The binding site on this target mixes several kinds of chemistry. One edge is a helix studded with both acidic and basic side chains, so a charge that suits one residue may repel its neighbor. Beside it lies a strand surface with tyrosines, a leucine, a histidine and an asparagine, where greasy and polar groups alternate. A binder has to match charges on the helix while filling the strand surface without stranding polar groups.

The target is a PPC domain-containing protein from bacteria, and the binder is a nanobody. All structures and binding effects here are computed by a model, not measured in the laboratory.

Target sequence: MEYKRFGQKIILRLNPGEEVTECIREVCRTEKVALGEVSGLGAACEVELGVFDTTQKKYYGKSFKGIYEIASLTGNITQQGENPYLHLHMVIGNPLDGECHGGHLNRAVISATAEIFITVIDGTAGRRMSETIGLNLIEFPQA
Starting nanobody: QVQLVESGGGLVQPGRSLRLSCAASGYTLKYQLLAWYRQAPGKQRELVASIDSKVYTDYADSVKGRFTISRDNGKNTVYLQMNSLKPEDTAVYYCNVAEIDYWGQGTQVTVSS

In silico complex, binder last:
Amino acid sequence: MEYKRFGQKIILRLNPGEEVTECIREVCRTEKVALGEVSGLGAACEVELGVFDTTQKKYYGKSFKGIYEIASLTGNITQQGENPYLHLHMVIGNPLDGECHGGHLNRAVISATAEIFITVIDGTAGRRMSETIGLNLIEFPQA
Amino acid sequence: QVQLVESGGGLVQPGRSLRLSCAASGYTLKYQLLAWYRQAPGKQRELVASIDSKVYTDYADSVKGRFTISRDNGKNTVYLQMNSLKPEDTAVYYCNVAEIDYWGQGTQVTVSS
């Protein structure tokens, strides 16, 4: 992976075999990103996506192996304690066979390249488990 | 279906040690940020320790120097070694795959004479 910072924007270029969440987390640690937005695109050969069932309060994951375009990578960066906390969604597709899959990103291994922009936001936000919803929700700092 | 199963809890005397294990099935932990949380009666869940895929660790101040988080990607398992246990460590301990909000059902740790 290579990356460069331009003010409040960080641009990542991932190599084949690299994993999206691991690369973003590494940049966030090095650049001390406490709060930010993520957008990107690329090509992947192995992706796991999940969906949250609000009735059972449970995630269900599914793995996809093959030839995929990353049509959308979106999400945010917050903190859980001292660690970067990534909340990312991805849409993958293959127009040759009409496949299209979207969901919460668990992992994505890059096949050719991924181009990812991180917008750094000045400030911090945390995460707090909601027993009512069954998810770690964004927690705003107290004034 | 992803399952996280904690084990290794129990009743122990102060000053003793326990090792918690959390084994995952239906999911590969290799790239993930992993954590242990605890919840005492009437309190919110609090982060105890976390470990990322590059073995960067973080600990709550109340457990630094006593607790050690580790991972074994070959066994798809995360551990919490708890030394010098105190009564205030009494809680249900949950393992968590952060960022995708997978949680185990928890294991009880009770520290009392």

In the starting model, CDR3 does much of the work. The binder's E99 forms a salt bridge with the target's R25, I100 rests against the target's H104 and N106, and Y102 lies against the target's Y59. In CDR2, the binder's D52 pairs with the target's R29. This design is the first running best.

### S53→H + I100→H

This variant changes CDR2 and CDR3 together, and it underperforms the running best in silico. The binder's S53 hydrogen-bonds to the target's E22; H53 instead contacts E22 and R25 and hydrogen-bonds to R25. At position 100, isoleucine's contacts with the target's H104 and N106 remain, and histidine adds hydrogen bonds to both. The new contacts look richer, so they don't explain the loss. One possibility is that polar histidine is a poorer filler than isoleucine. The running best stays as it was.

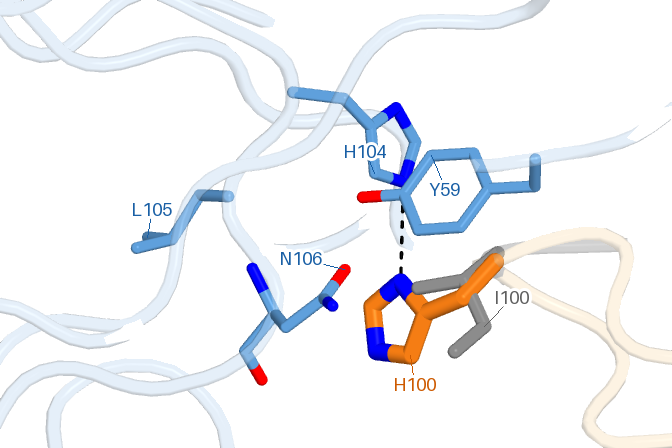
Close-up of I100→H near the target's Y59, H104, L105 and N106, with the old side chain in gray, the new one in orange and the target's residues in blue. Each close-up shows one of several predicted models, with close polar atoms joined by dashes; the text goes by what most predictions agree on, which may be fewer bonds.

### S53→Y + K54→H

Both changes sit side by side in CDR2, and together they are predicted to weaken binding severely. In the running best, the binder's S53 hydrogen-bonds to the target's E22 and K54 lies against the same residue. Neither replacement can be placed reliably by the model, so there are no new contacts to compare. Tyrosine is much larger than serine and may not fit here, but the pair can't be separated. Neither change is kept.

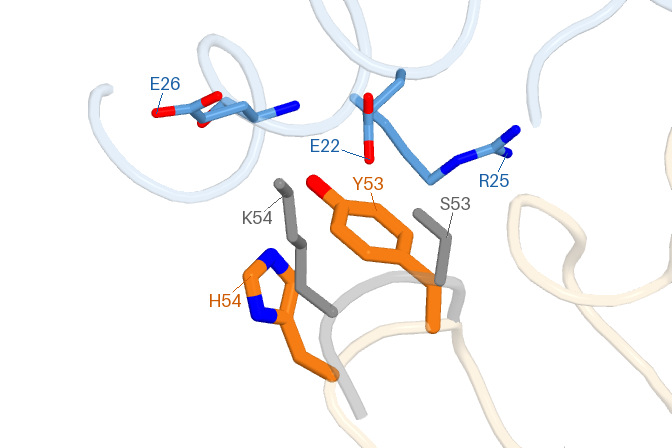
Close-up of S53→Y and K54→H with the target's E22, R25 and E26.

### G26→H

This single change is at the start of CDR1, and predicted affinity is essentially unchanged. The binder's G26 has no steady contact with the target, and H26 finds none either. A side chain that doesn't reach the target has little to gain or lose there, which fits the flat result. The running best keeps its glycine.

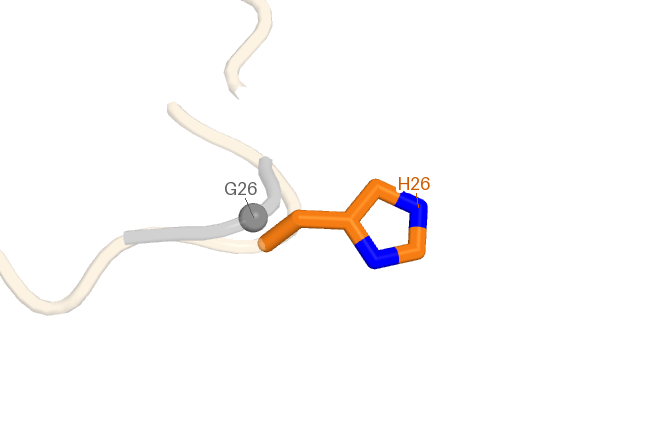
Close-up of G26→H, with no target residue close enough to be drawn.

### E99→V + D101→L

Two acids in CDR3 become greasy residues, and the model sees about the same binding as before. The binder's E99 gives up its salt bridge with the target's R25 and its side-chain hydrogen bond to the backbone of L86. V99 still touches L86 and H104, and its backbone keeps a hydrogen bond to H104. D101 loses hydrogen bonds to the target's Y85 and N136, while L101 rests on L135.

The whole pose also shifts: the binder's Q1 and V2 reach the target's Y60 and Y59, while I100 leaves H104 and N106. New greasy contacts may roughly offset the lost polar ones. The pair is not carried forward.

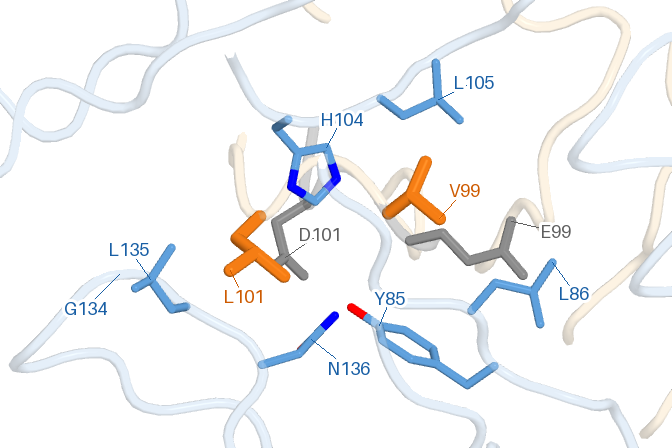
Close-up of E99→V and D101→L with the target's Y85, L86, H104, L105, G134, L135 and N136.

### I100→E

Here one CDR3 residue changes, and the result is a large predicted loss. The binder's I100 sits against the target's H104 and N106; E100 has no placement the model trusts. Because this change stands alone, the loss belongs to it. A negative charge is probably a poor substitute for a greasy side chain in this spot. The running best keeps I100.

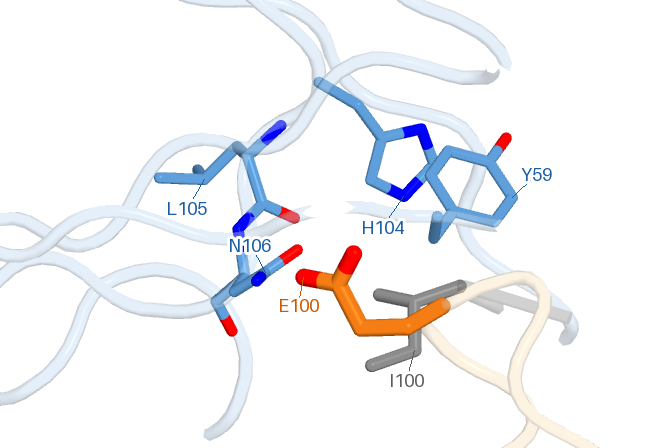
Close-up of I100→E, laid onto the earlier design's pose, with the target's Y59, H104, L105 and N106.

### L33→K + A98→N

This variant adds polar groups at the end of CDR1 and the start of CDR3, and it outperforms the running best in silico. The binder's L33 had rested on the target's N83. K33 lies along R25, an awkward pairing of like charges, but its side chain also hydrogen-bonds to the backbone of P84. N98 gains a hydrogen bond to the target's Q80, where A98 had only slight contact.

Some contacts disappear, including the binder's S50 hydrogen bond to the target's N83. The new hydrogen bonds plausibly outweigh these losses, though the credit can't be divided between the two changes. Both are carried forward in the new running best.

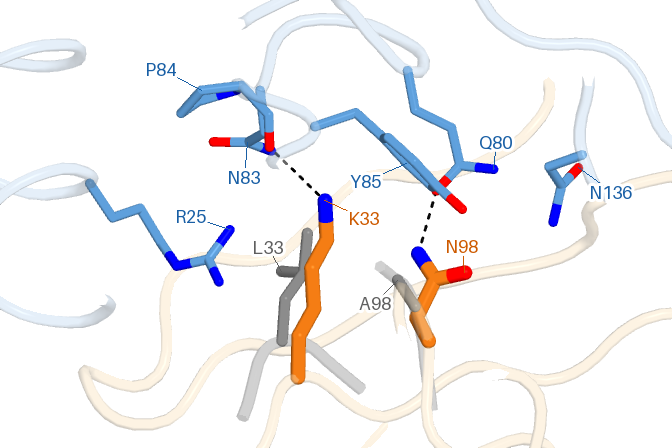
Close-up of L33→K and A98→N with the target's R25, Q80, N83, P84, Y85 and N136.

### Q32→K + I100→F

One change falls in CDR1 and the other in CDR3, and together they are predicted to impair binding. The binder's Q32 only grazes the target's N106 and R107, whereas K32 forms a salt bridge with E48 and rests on N106. F100 keeps isoleucine's contacts with the target's Y59, H104 and N106 and adds L105. On contacts alone this should look favorable, so the list doesn't explain the loss. A positive charge near the target's R107 may carry a cost. The running best is unchanged.

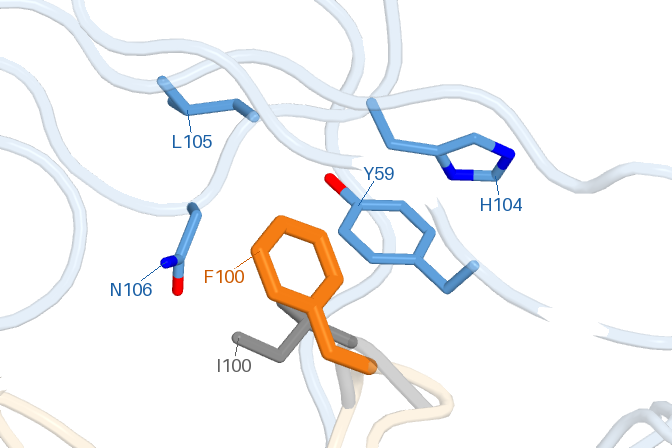
Close-up of I100→F with the target's Y59, H104, L105 and N106.

### K33→E + D101→E

With glutamate at both positions, predicted affinity decreases sharply. In the running best, the binder's K33 touches the target's R25 and hydrogen-bonds to the backbone of P84, while D101 rests against L135. Neither glutamate can be placed with confidence. Charge alone might have favored E33 near R25, so simple charge matching doesn't account for this result, and the contacts offer no other reason. Both changes are dropped.

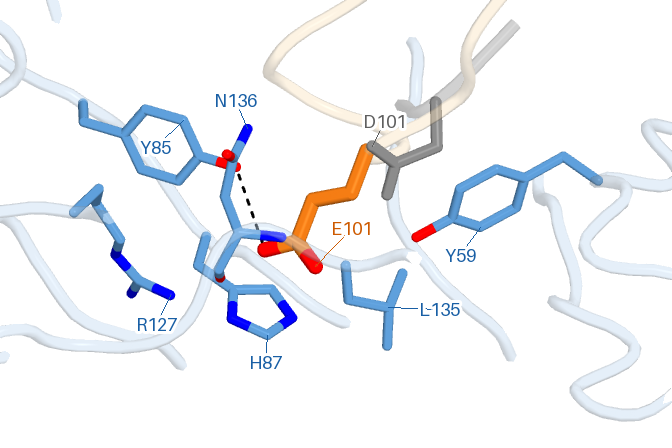
Close-up of D101→E with the target's Y59, Y85, H87, R127, L135 and N136.

### Y27→L + D52→W

This variant alters CDR1 and CDR2, and it falls far below the running best in silico. The binder's Y27 hydrogen-bonds to the target's E48 and lies against it; L27 has only faint contact with E48 and N106. D52 touches R25 and forms a salt bridge with R29, while W52 covers both arginines without pairing its charge with either. The loss of polar and charged partners is a likely cause, shared in unknown proportion. Y27 and D52 remain.

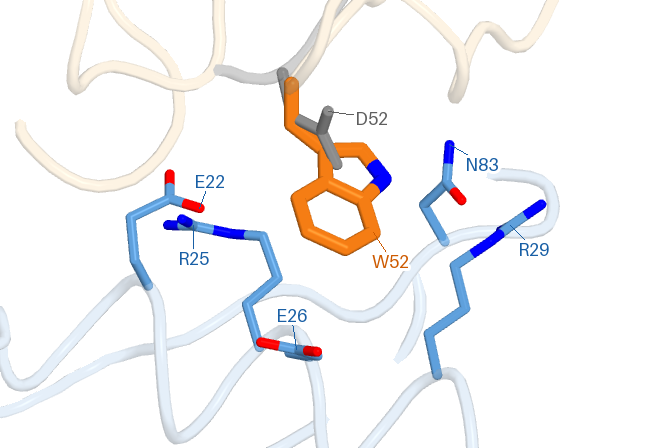
Close-up of D52→W with the target's E22, R25, E26, R29 and N83.

### K33→V + Y102→R

CDR1 loses a charge and CDR3 gains one, with a large predicted loss in binding. The binder's V33 still touches the target's R25 but gives up lysine's hydrogen bond to the backbone of P84. R102 stays against Y59 and hydrogen-bonds to the backbones of K57 and G134, replacing tyrosine's bond to the backbone of G61.

The pose shifts as well, and the binder's R45 loses its contact with the target's M129. Arginine may not replace an aromatic ring well against Y59, but V33 could also be responsible. The running best stands.

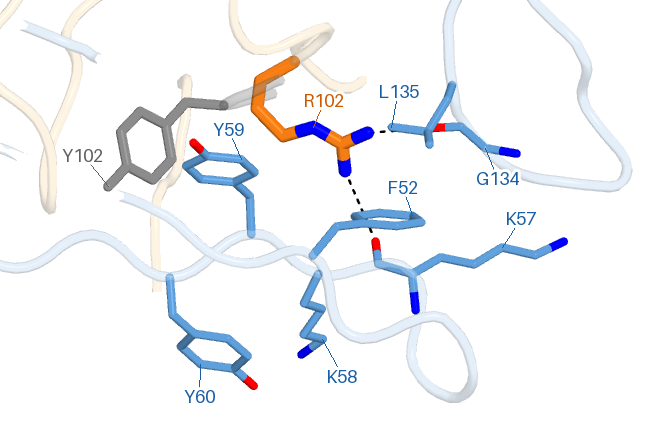
Close-up of Y102→R with the target's F52, K57, K58, Y59, Y60, G134 and L135.

### Y56→F + E99→D

Both changes are small: one removes a hydroxyl in CDR2, the other shortens an acid in CDR3. The pair is nonetheless predicted to weaken binding greatly. The binder's Y56 rests on the target's R29. E99 forms a salt bridge with R25, touches Y85 and L86, and hydrogen-bonds to the backbone of L86. Neither new side chain has a dependable modelled position, so the contacts can't show which change does the harm. Neither is kept.

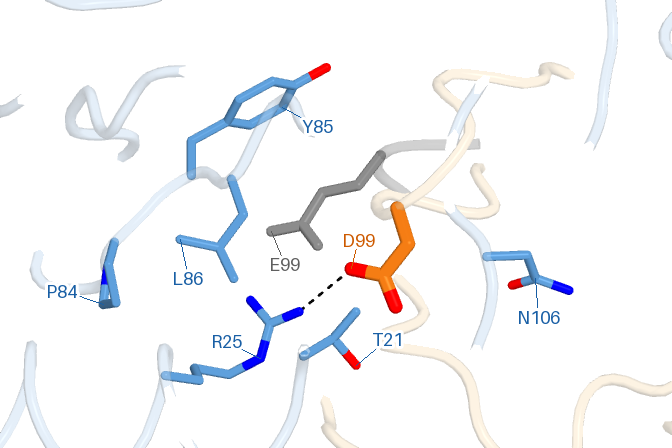
Close-up of E99→D with the target's T21, R25, P84, Y85, L86 and N106.

### Q32→D + D101→P

CDR1 gains an acid while CDR3 loses one, and this variant is predicted to strengthen binding. The binder's Q32 barely engages the target; D32 forms a salt bridge with R107. At position 101, aspartate rests only on the target's L135, whereas proline also meets F52, Y59 and H104.

Nearby, the binder's Y27 now touches R107, and the backbone of T28 hydrogen-bonds to it. Opposite charges at position 32 and a greasier fit at 101 plausibly both help, but the pair doesn't isolate either. Both enter the new running best.

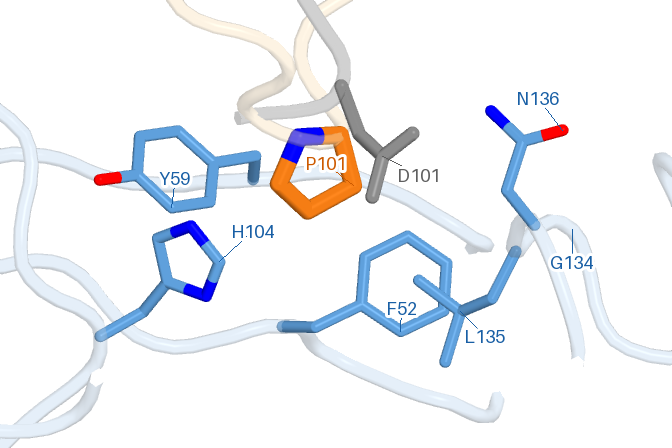
Close-up of D101→P with the target's F52, Y59, H104, G134, L135 and N136.

### E99→D

The shorter acid returns, now alone and on the updated background, and predicted affinity increases. The binder's E99 had a salt bridge with the target's R25, which D99 gives up. D99 still touches Y85 and keeps its side-chain hydrogen bond to the backbone of L86, while its own backbone now hydrogen-bonds to Y85.

Elsewhere, the binder's K33 is no longer crowded against the like charge of R25. That relief may help make up for the lost salt bridge. The result also casts suspicion on Y56→F in the earlier pair, although the background differs. D99 joins the running best.

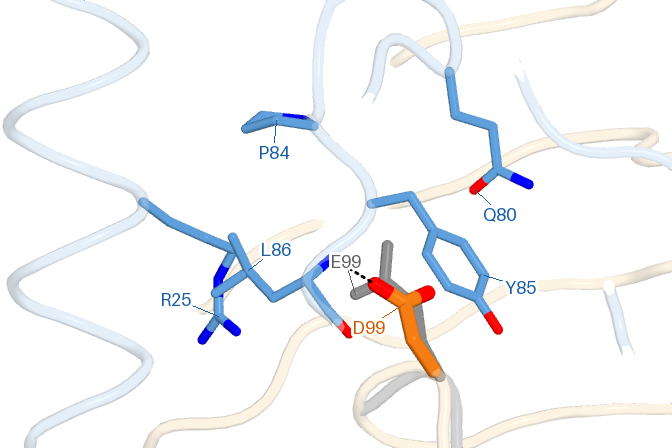
Close-up of E99→D with the target's R25, Q80, P84, Y85 and L86.

### Y102→P

This single change in CDR3 brings a large predicted loss. The binder's Y102 lies against the target's Y59, while P102 scarcely reaches it. Some contacts appear elsewhere, such as the binder's D52 against R25, but K33 loses its hydrogen bond to the backbone of P84. Losing the aromatic ring beside Y59 is the simplest explanation. Y102 stays.

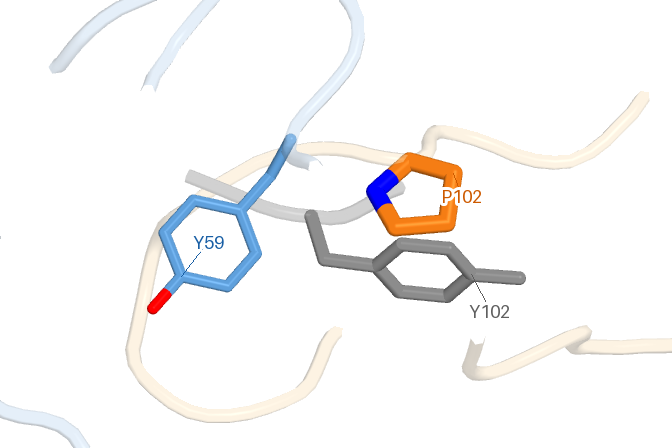
Close-up of Y102→P with the target's Y59.

### P101→Q

Proline in CDR3 gives way to a longer polar side chain, and the variant underperforms the running best in silico. The binder's P101 touches the target's F52, Y59, H104 and L135. Q101 keeps Y59 and H104, adds N106 and a hydrogen bond to H104, but leaves F52 and L135. The added hydrogen bond apparently doesn't repay the lost greasy contact. P101 is retained.

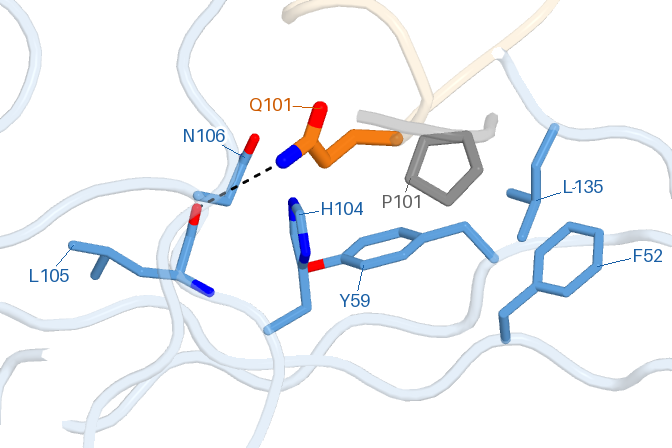
Close-up of P101→Q with the target's F52, Y59, H104, L105, N106 and L135.

### The best design

The overall best is the running best that gained D99. It differs from the start by Q32→D, L33→K, A98→N, E99→D and D101→P, and its predicted binding is far stronger. In its final model, the binder's N98 hydrogen-bonds to the target's T21, R25 and N106, and K33 hydrogen-bonds to Q80 and the backbone of P84.

Final nanobody: QVQLVESGGGLVQPGRSLRLSCAASGYTLKYDKLAWYRQAPGKQRELVASIDSKVYTDYADSVKGRFTISRDNGKNTVYLQMNSLKPEDTAVYYCNVNDIPYWGQGTQVTVSS

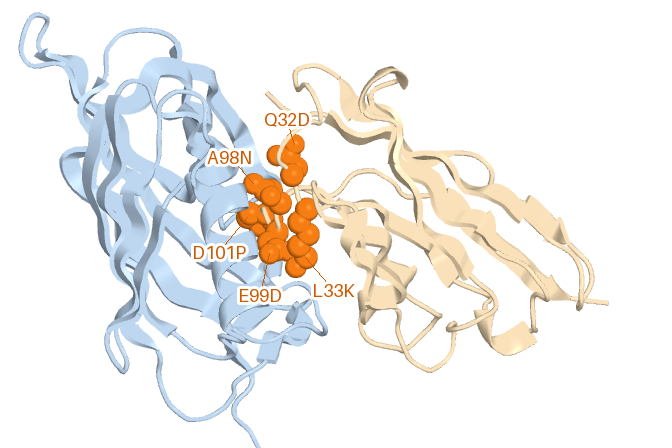
The whole final complex, with the target in pale blue, the binder in pale orange and the side chains that differ from the start as orange spheres.

### What this target wants from a binder

The predictions favor a CDR3 that fills the strand surface. Position 100 wants isoleucine: glutamate alone is heavily penalized, and histidine and phenylalanine both sit in losing pairs. Position 101 favors compact, greasy proline over glutamine, as a direct swap shows. Position 102 needs its aromatic ring against the target's Y59; proline alone costs a great deal. At 99, a short acid that holds the backbone of L86 is preferred over glutamate in the later background.

Around that core, the evidence comes from paired changes and is less certain. An acid at 32 suits the target's R107, lysine at 33 can reach the backbone of P84, and asparagine at 98 offers hydrogen bonds. Keeping Y27, D52 and Y56 looks prudent, as does keeping S53 small. What to avoid is a charge in place of I100, the loss of the ring at 102, and the assumption that more contacts always mean better predicted binding.